The binder covers a largely helical patch on a DUF1652 domain-containing protein from an unclassified Pseudomonas. Nonpolar side chains from two target helices form the middle of the patch, with charged residues and a proline-containing loop around them.

Target sequence: MLLSHADLRHIMETAFVPSLCKCTITADGLMSLELSHPRTQAEEFSLSGIPVAQLDTGRAIASLVLGIREEVRLRQVARPLRAMHQA

Starting binder, an 83-residue minibinder: SFKEKLIHELQYQNFEGLVADAKEFVALSDEPQEVKEYFSERLDRVIEAVRAEGAPAALKLMRKTGKKNPKIKKFVEELIGNN

The binder's first helix makes most of the contacts. Its F2, L6, I7 and L10 lie against a surface formed by target L3, I11, A15, G58, I61, A62 and V65. Binder K3 and D21 form salt bridges with target D7 and R73, while binder L18, L59 and I80 gather around target P18.

All structures and outcomes here are computed, so they reflect a model's judgment of the interface and no measurement of binding. Each mutant is compared with the parent sequence, the best design up to that point. Mutations always refer to the binder.

## Mutant 1: L10->V

L10 rests against target A15, A62 and V65. With valine there, the binder is far less likely to bind, by the model, and has no reliable predicted pose. Valine is shorter and less suited to a helix, so it probably fails to fill the space among these small target side chains.

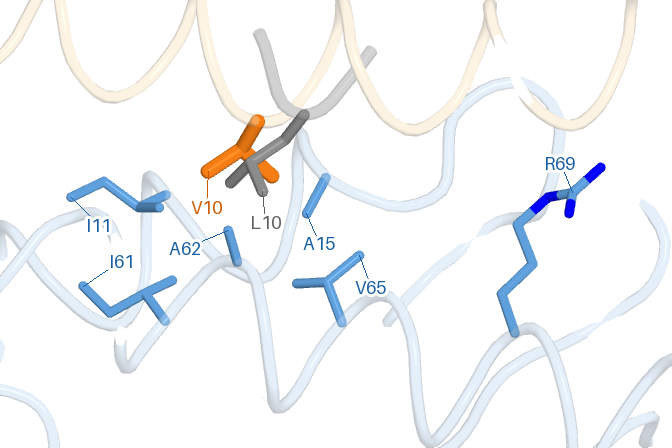
L10->V beside target I11, A15, I61, A62, V65 and R69, with the old side chain gray, the new one orange and target residues blue. In every panel, a dashed line is a polar contact in that particular model; the text counts only contacts that most of the models share.

## Mutant 2: F15->Y

F15 only grazes target V17. The tyrosine mutant scores far below the parent sequence, and the model cannot place it with confidence. The added hydroxyl may be costly in nonpolar surroundings, though so slight a contact does little to explain the loss.

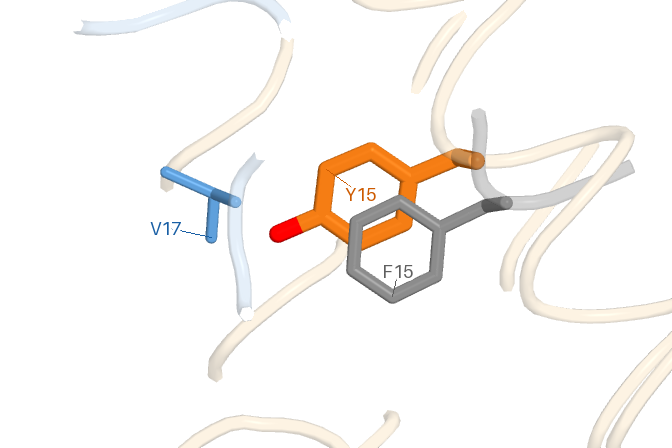
F15->Y beside target V17.

## Mutant 3: E16->Q + F25->Y

Neither E16 nor F25 has a lasting contact with the target. This pair scores above the parent sequence and is carried forward. Q16 still makes no steady contact, but Y25 now lies against target L81 and M84, and binder F15 gains a contact with target P18. The wider interface plausibly helps, although the two mutations cannot be credited separately.

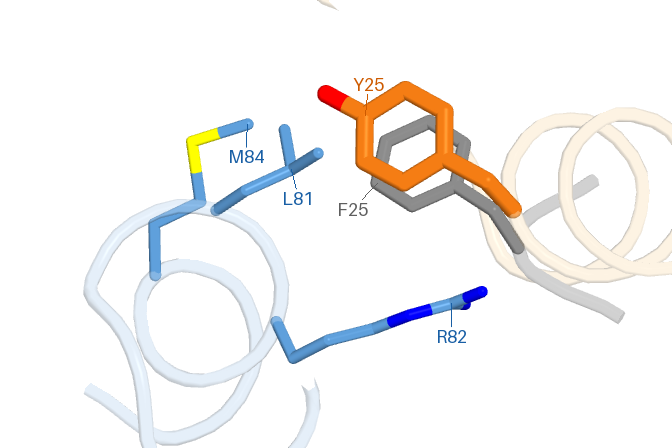
F25->Y beside target L81, R82 and M84.

## Mutant 4: R42->M

R42, in the second helix, has no steady partner on the target. Methionine makes the design far more likely to bind, by the model, and joins the parent sequence. M42 has no partner either, so contacts do not explain the gain. An uncharged, flexible side chain might suit the binder's own packing better.

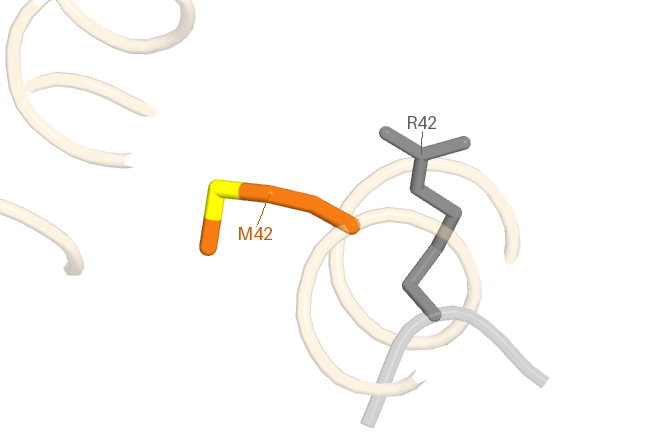
R42->M, with no target residue close enough to draw.

## Mutant 5: Q33->E + E37->D

Both residues belong to the second helix, and neither holds on to the target. The mutant falls far below the parent sequence and lacks a dependable pose. One mutation adds a negative charge and the other shortens an acidic side chain, but no lost contact identifies a cause.

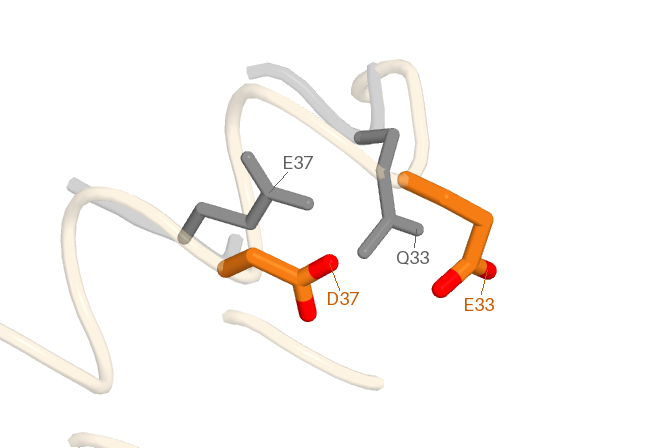
Q33->E + E37->D overlaid on the parent's pose, with no target residue close enough to draw.

## Mutant 6: L6->I + N14->Q

L6 nestles against target I11, G58 and I61. N14 hydrogen-bonds to the backbone of target V17 and to R69, which it also leans on.

By the model, this mutant is much less likely to bind. I6 keeps the same neighbors, while Q14 moves its backbone hydrogen bond to target F16, packs there, and still bonds to R69. Binder F2 loses a contact with target M1. Either mutation could be disturbing how the helix sits.

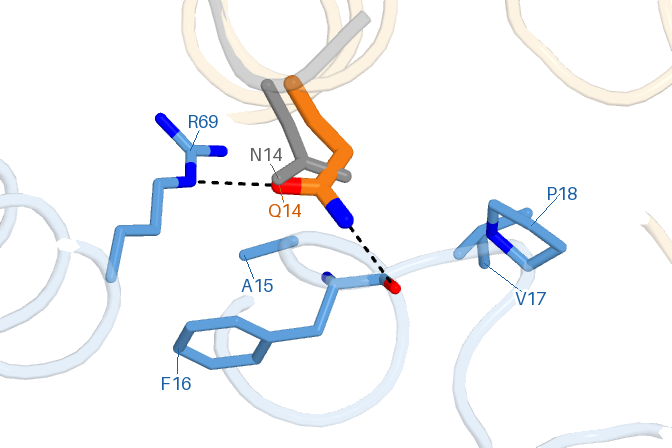
N14->Q beside target A15, F16, V17, P18 and R69.

## Mutant 7: N14->Q

Here N14, the partner of target V17 and R69, changes alone. The mutant scores about level with the parent sequence, which stays as it is. Q14 bonds to the backbones of target F16 and V17 and to R69, while binder F2 and A55 lose touch with target M1 and V17, respectively.

Either amide seems to serve here. That points to L6->I as the problem in mutant 6, perhaps because isoleucine branches close to the backbone and fits the same neighbors less well.

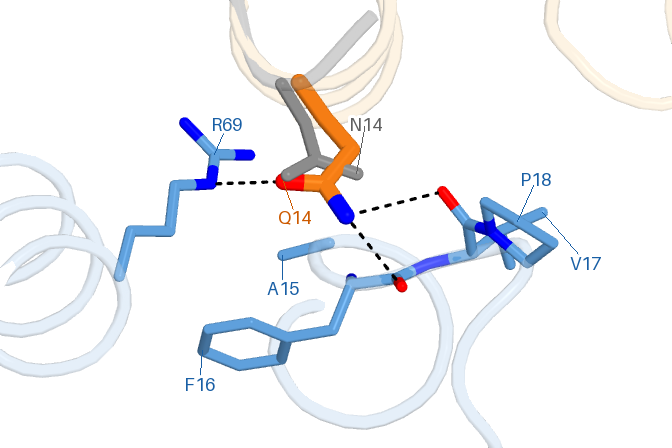
N14->Q beside target A15, F16, V17, P18 and R69.

## Mutant 8: F2->I + K3->R + L10->P + D21->L

F2 touches target M1, L3 and G58, and L10 touches A15, A62 and V65. K3 lies along target H10 and I11 and pairs with D7, while D21 pairs with target R73.

The result is far below the parent sequence, with no trustworthy pose. Proline likely disrupts the main binding helix, and leucine cannot form a salt bridge, but the blame cannot be apportioned.

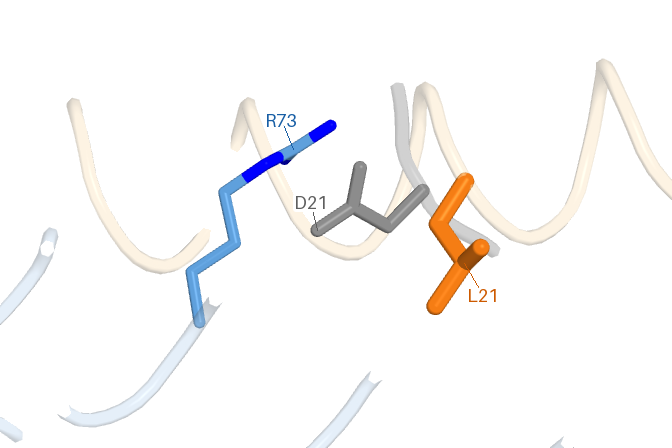
D21->L overlaid on the parent's pose, beside target R73.

## Mutant 9: N14->Q + A55->S + F75->Y + G81->K

N14 bonds to target V17 and R69, and A55 also contacts V17. F75 has no steady partner, and G81 brushes target P38 and R39.

Binding becomes far less likely, by the model, and no clear pose emerges. Since N14->Q is neutral alone, suspicion falls on the others. Serine brings a polar group to a nonpolar contact, and lysine brings positive charge near target R39.

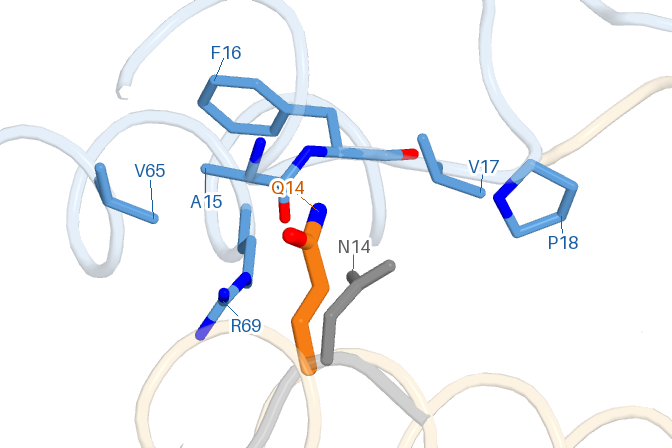
N14->Q overlaid on the parent's pose, beside target A15, F16, V17, P18, V65 and R69.

## Mutant 10: F2->L + L6->I + Q11->L + Q13->L

F2 and L6 flank target G58, Q11 hydrogen-bonds to the backbone of target T14, and Q13 skims target L66 and R69. This combination scores far below the parent sequence, leaving its placement uncertain. It repeats the suspect L6->I and removes the amide that bonds to T14, and either could contribute.

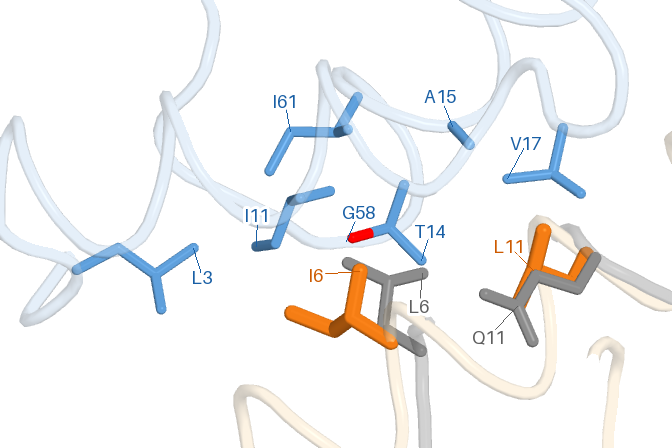
L6->I + Q11->L beside target L3, I11, T14, A15, V17, G58 and I61.

## Mutant 11: N14->Q + E37->D + G66->K + K68->R

Of these residues only N14 steadily engages the target, at V17 and R69. The mutant is more likely to bind, by the model, and all four mutations enter the parent sequence. Q14 packs against target F16 and R69, bonding to the backbone of the first and also to the second. D37, K66 and R68 make no lasting contact.

Because N14->Q alone changes little, the gain probably needs the others. Replacing glycine might steady the third helix, for example. E37->D is tolerated here, which makes Q33->E the likelier culprit in mutant 5.

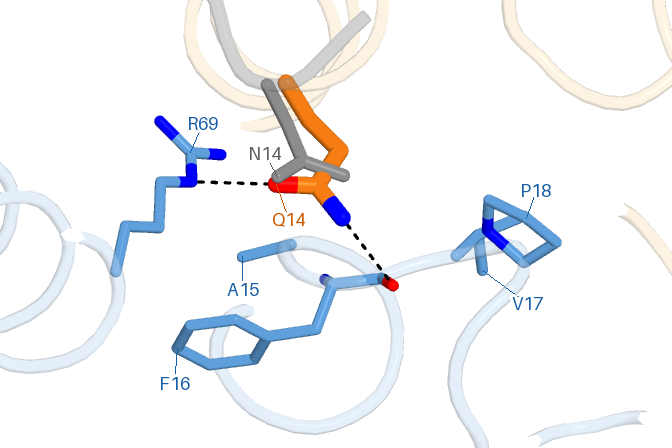
N14->Q beside target A15, F16, V17, P18 and R69.

## Mutant 12: L18->V + D21->Y + L79->M + N82->E

L18 sits on target P18, and D21 pairs with target R73. L79 lightly touches target P18, P38 and A87, and N82 just reaches R39. The mutant scores well below the parent sequence, a large drop, with no settled pose. Shortening the side chain on P18 and giving up the salt bridge are both plausible causes.

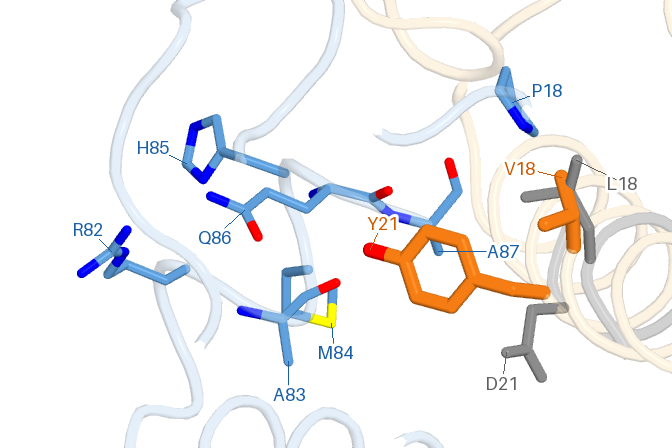
L18->V + D21->Y overlaid on the parent's pose, with target P18 and R82 through A87.

## Mutant 13: L6->R

L6 fills the space by target I11, G58 and I61. Arginine leaves the binder far less likely to bind, by the model, and without a convincing pose. This single mutation shows that the position matters. A long, charged side chain probably cannot sit on that nonpolar surface and stay hydrated.

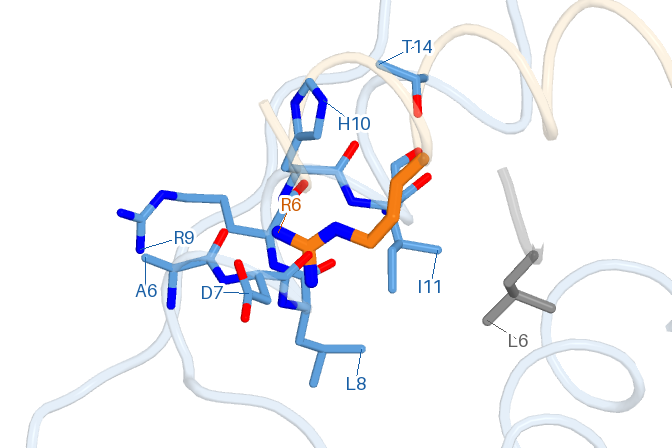
L6->R overlaid on the parent's pose, with target A6 through M12 and T14.

## Mutant 14: E4->L + I72->V

Neither E4, in the first helix, nor I72, in the fourth, has a steady target contact. The model finds the mutant about as likely to bind as the parent sequence, and it is not kept. L4 and V72 also lack partners. Binder K3 gains a hydrogen bond to target H10 and I7 packs against that histidine, evidently without much benefit.

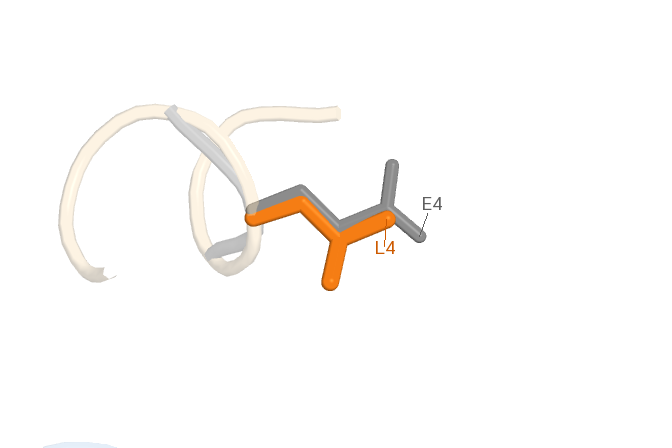
E4->L, with no target residue close enough to draw.

## Mutant 15: F2->Y + L6->T + A22->S + L79->R

F2 contacts target L3 and G58, and L6 contacts I11, G58 and I61. A22 and L79 both graze target A87, with L79 also near P18 and P38. These mutations put the design far below the parent sequence, and its pose is unresolved. Each adds polarity, and threonine at position 6 likely covers less of the nonpolar patch.

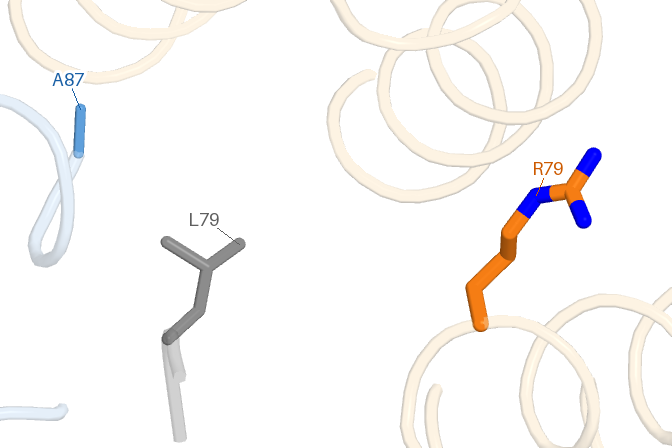
L79->R overlaid on the parent's pose, beside target A87.

## Mutant 16: K3->L + L6->T + I7->V + F15->I

K3 forms the salt bridge with target D7 and, like L6 and I7, rests on target I11. F15 covers target V17 and P18. The model rates this mutant far less likely to bind and offers no firm pose. The charge pair is removed and three nonpolar side chains shrink, so the damage may be cumulative.

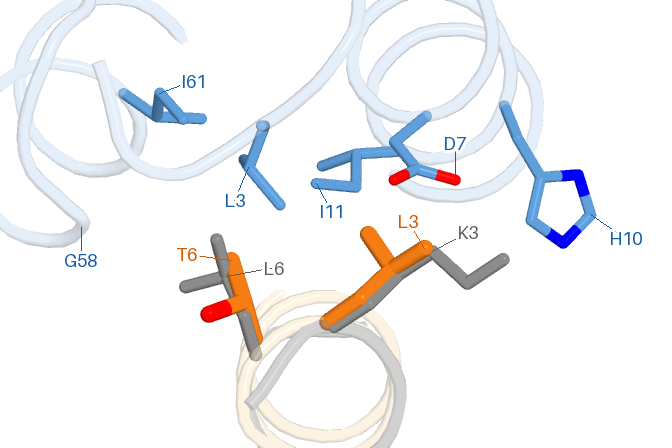
K3->L + L6->T overlaid on the parent's pose, beside target L3, D7, H10, I11, G58 and I61.

## Mutant 17: M62->Y

M62, in the third helix, makes no steady contact with the target. With tyrosine it scores far below the parent sequence and cannot be reliably positioned. Interface contacts give no explanation, though a rigid ring might crowd the binder's own helices.

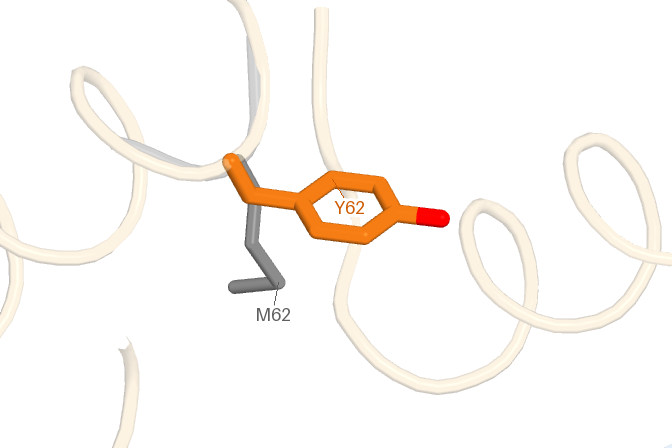
M62->Y overlaid on the parent's pose, with no target residue close enough to draw.

## Mutant 18: L6->F + L18->I + L79->I + N82->D

L6 lies on target I11, G58 and I61, and L18 on target P18. L79 and N82 have only glancing contacts, including target P38 and R39, respectively. The mutant is much less likely to bind, by the model, and its pose is in doubt. Phenylalanine may be too bulky for a site that seems to need leucine's shape, but the other mutations could share responsibility.

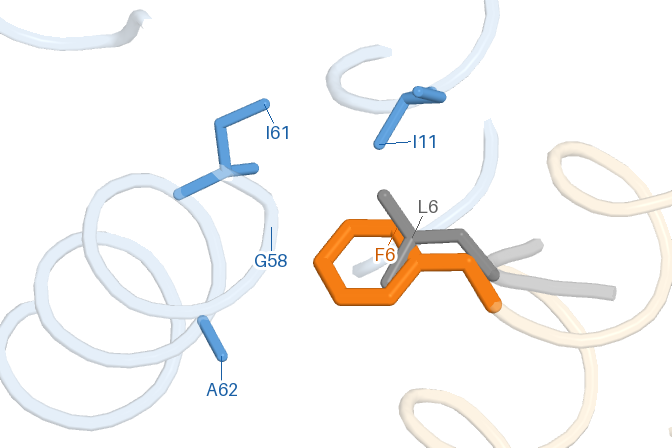
L6->F beside target I11, G58, I61 and A62.

## Mutant 19: K73->I

K73, in the fourth helix, has no regular partner on the target. The isoleucine mutant scores far below the parent sequence, with no secure pose. Contacts do not account for this, although losing a charged, helix-friendly residue could affect the binder's fold.

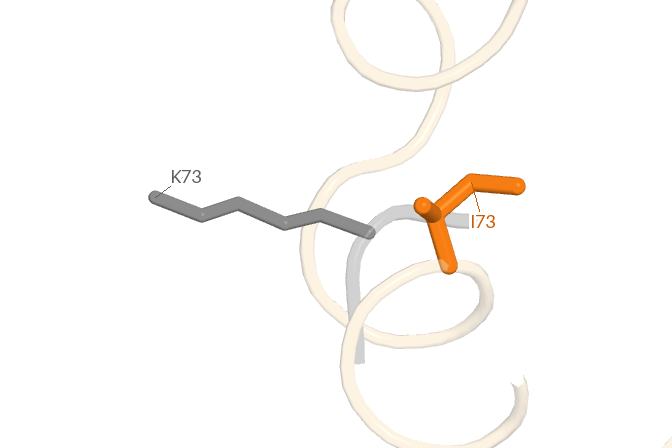
K73->I overlaid on the parent's pose, with no target residue close enough to draw.

## What the target wants

The best design is mutant 11, which is far more likely to bind than the starting binder, by the model, and has a confidently predicted interface. It carries N14->Q + E16->Q + F25->Y + E37->D + R42->M + G66->K + K68->R.

Final binder: SFKEKLIHELQYQQFQGLVADAKEYVALSDEPQEVKDYFSEMLDRVIEAVRAEGAPAALKLMRKTKKRNPKIKKFVEELIGNN

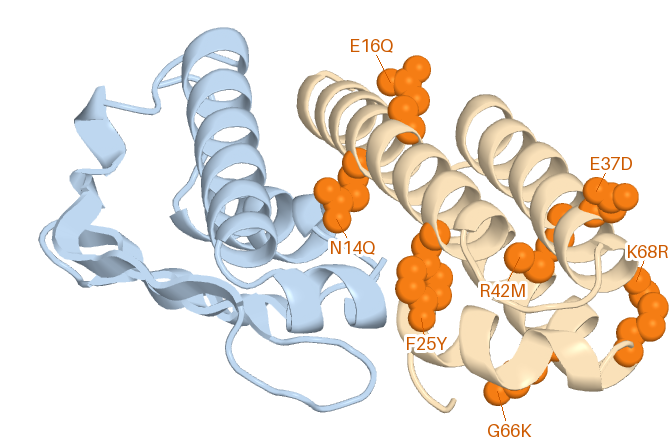
The final complex, with the target pale blue, the binder pale orange and side chains that differ from the start as orange spheres.

The predictions favor a first helix with leucine at position 6, against target I11, G58 and I61, and at position 10, against A15, A62 and V65. Binder F2 and I7 extend this nonpolar face. Around target V17 and P18, the favored design keeps the nonpolar F15, L18, A55, L59 and I80, with F15 preferred to tyrosine.

Polar contacts border this core: binder K3 pairs with target D7, D21 with R73 and E78 with R39, while Q11 bonds to the backbone of target T14. These are features of the best model, and none is tested alone. Position 14 accepts either asparagine or glutamine to link the target backbone and R69, and binder Y25 reaches target M84.

The predictions argue against charge at position 6, against valine at position 10 and, less directly, against any other reshaping of these leucines. They also favor methionine at 42 and 62 and lysine at 73, so a binder residue with no steady target contact should not be assumed free to change.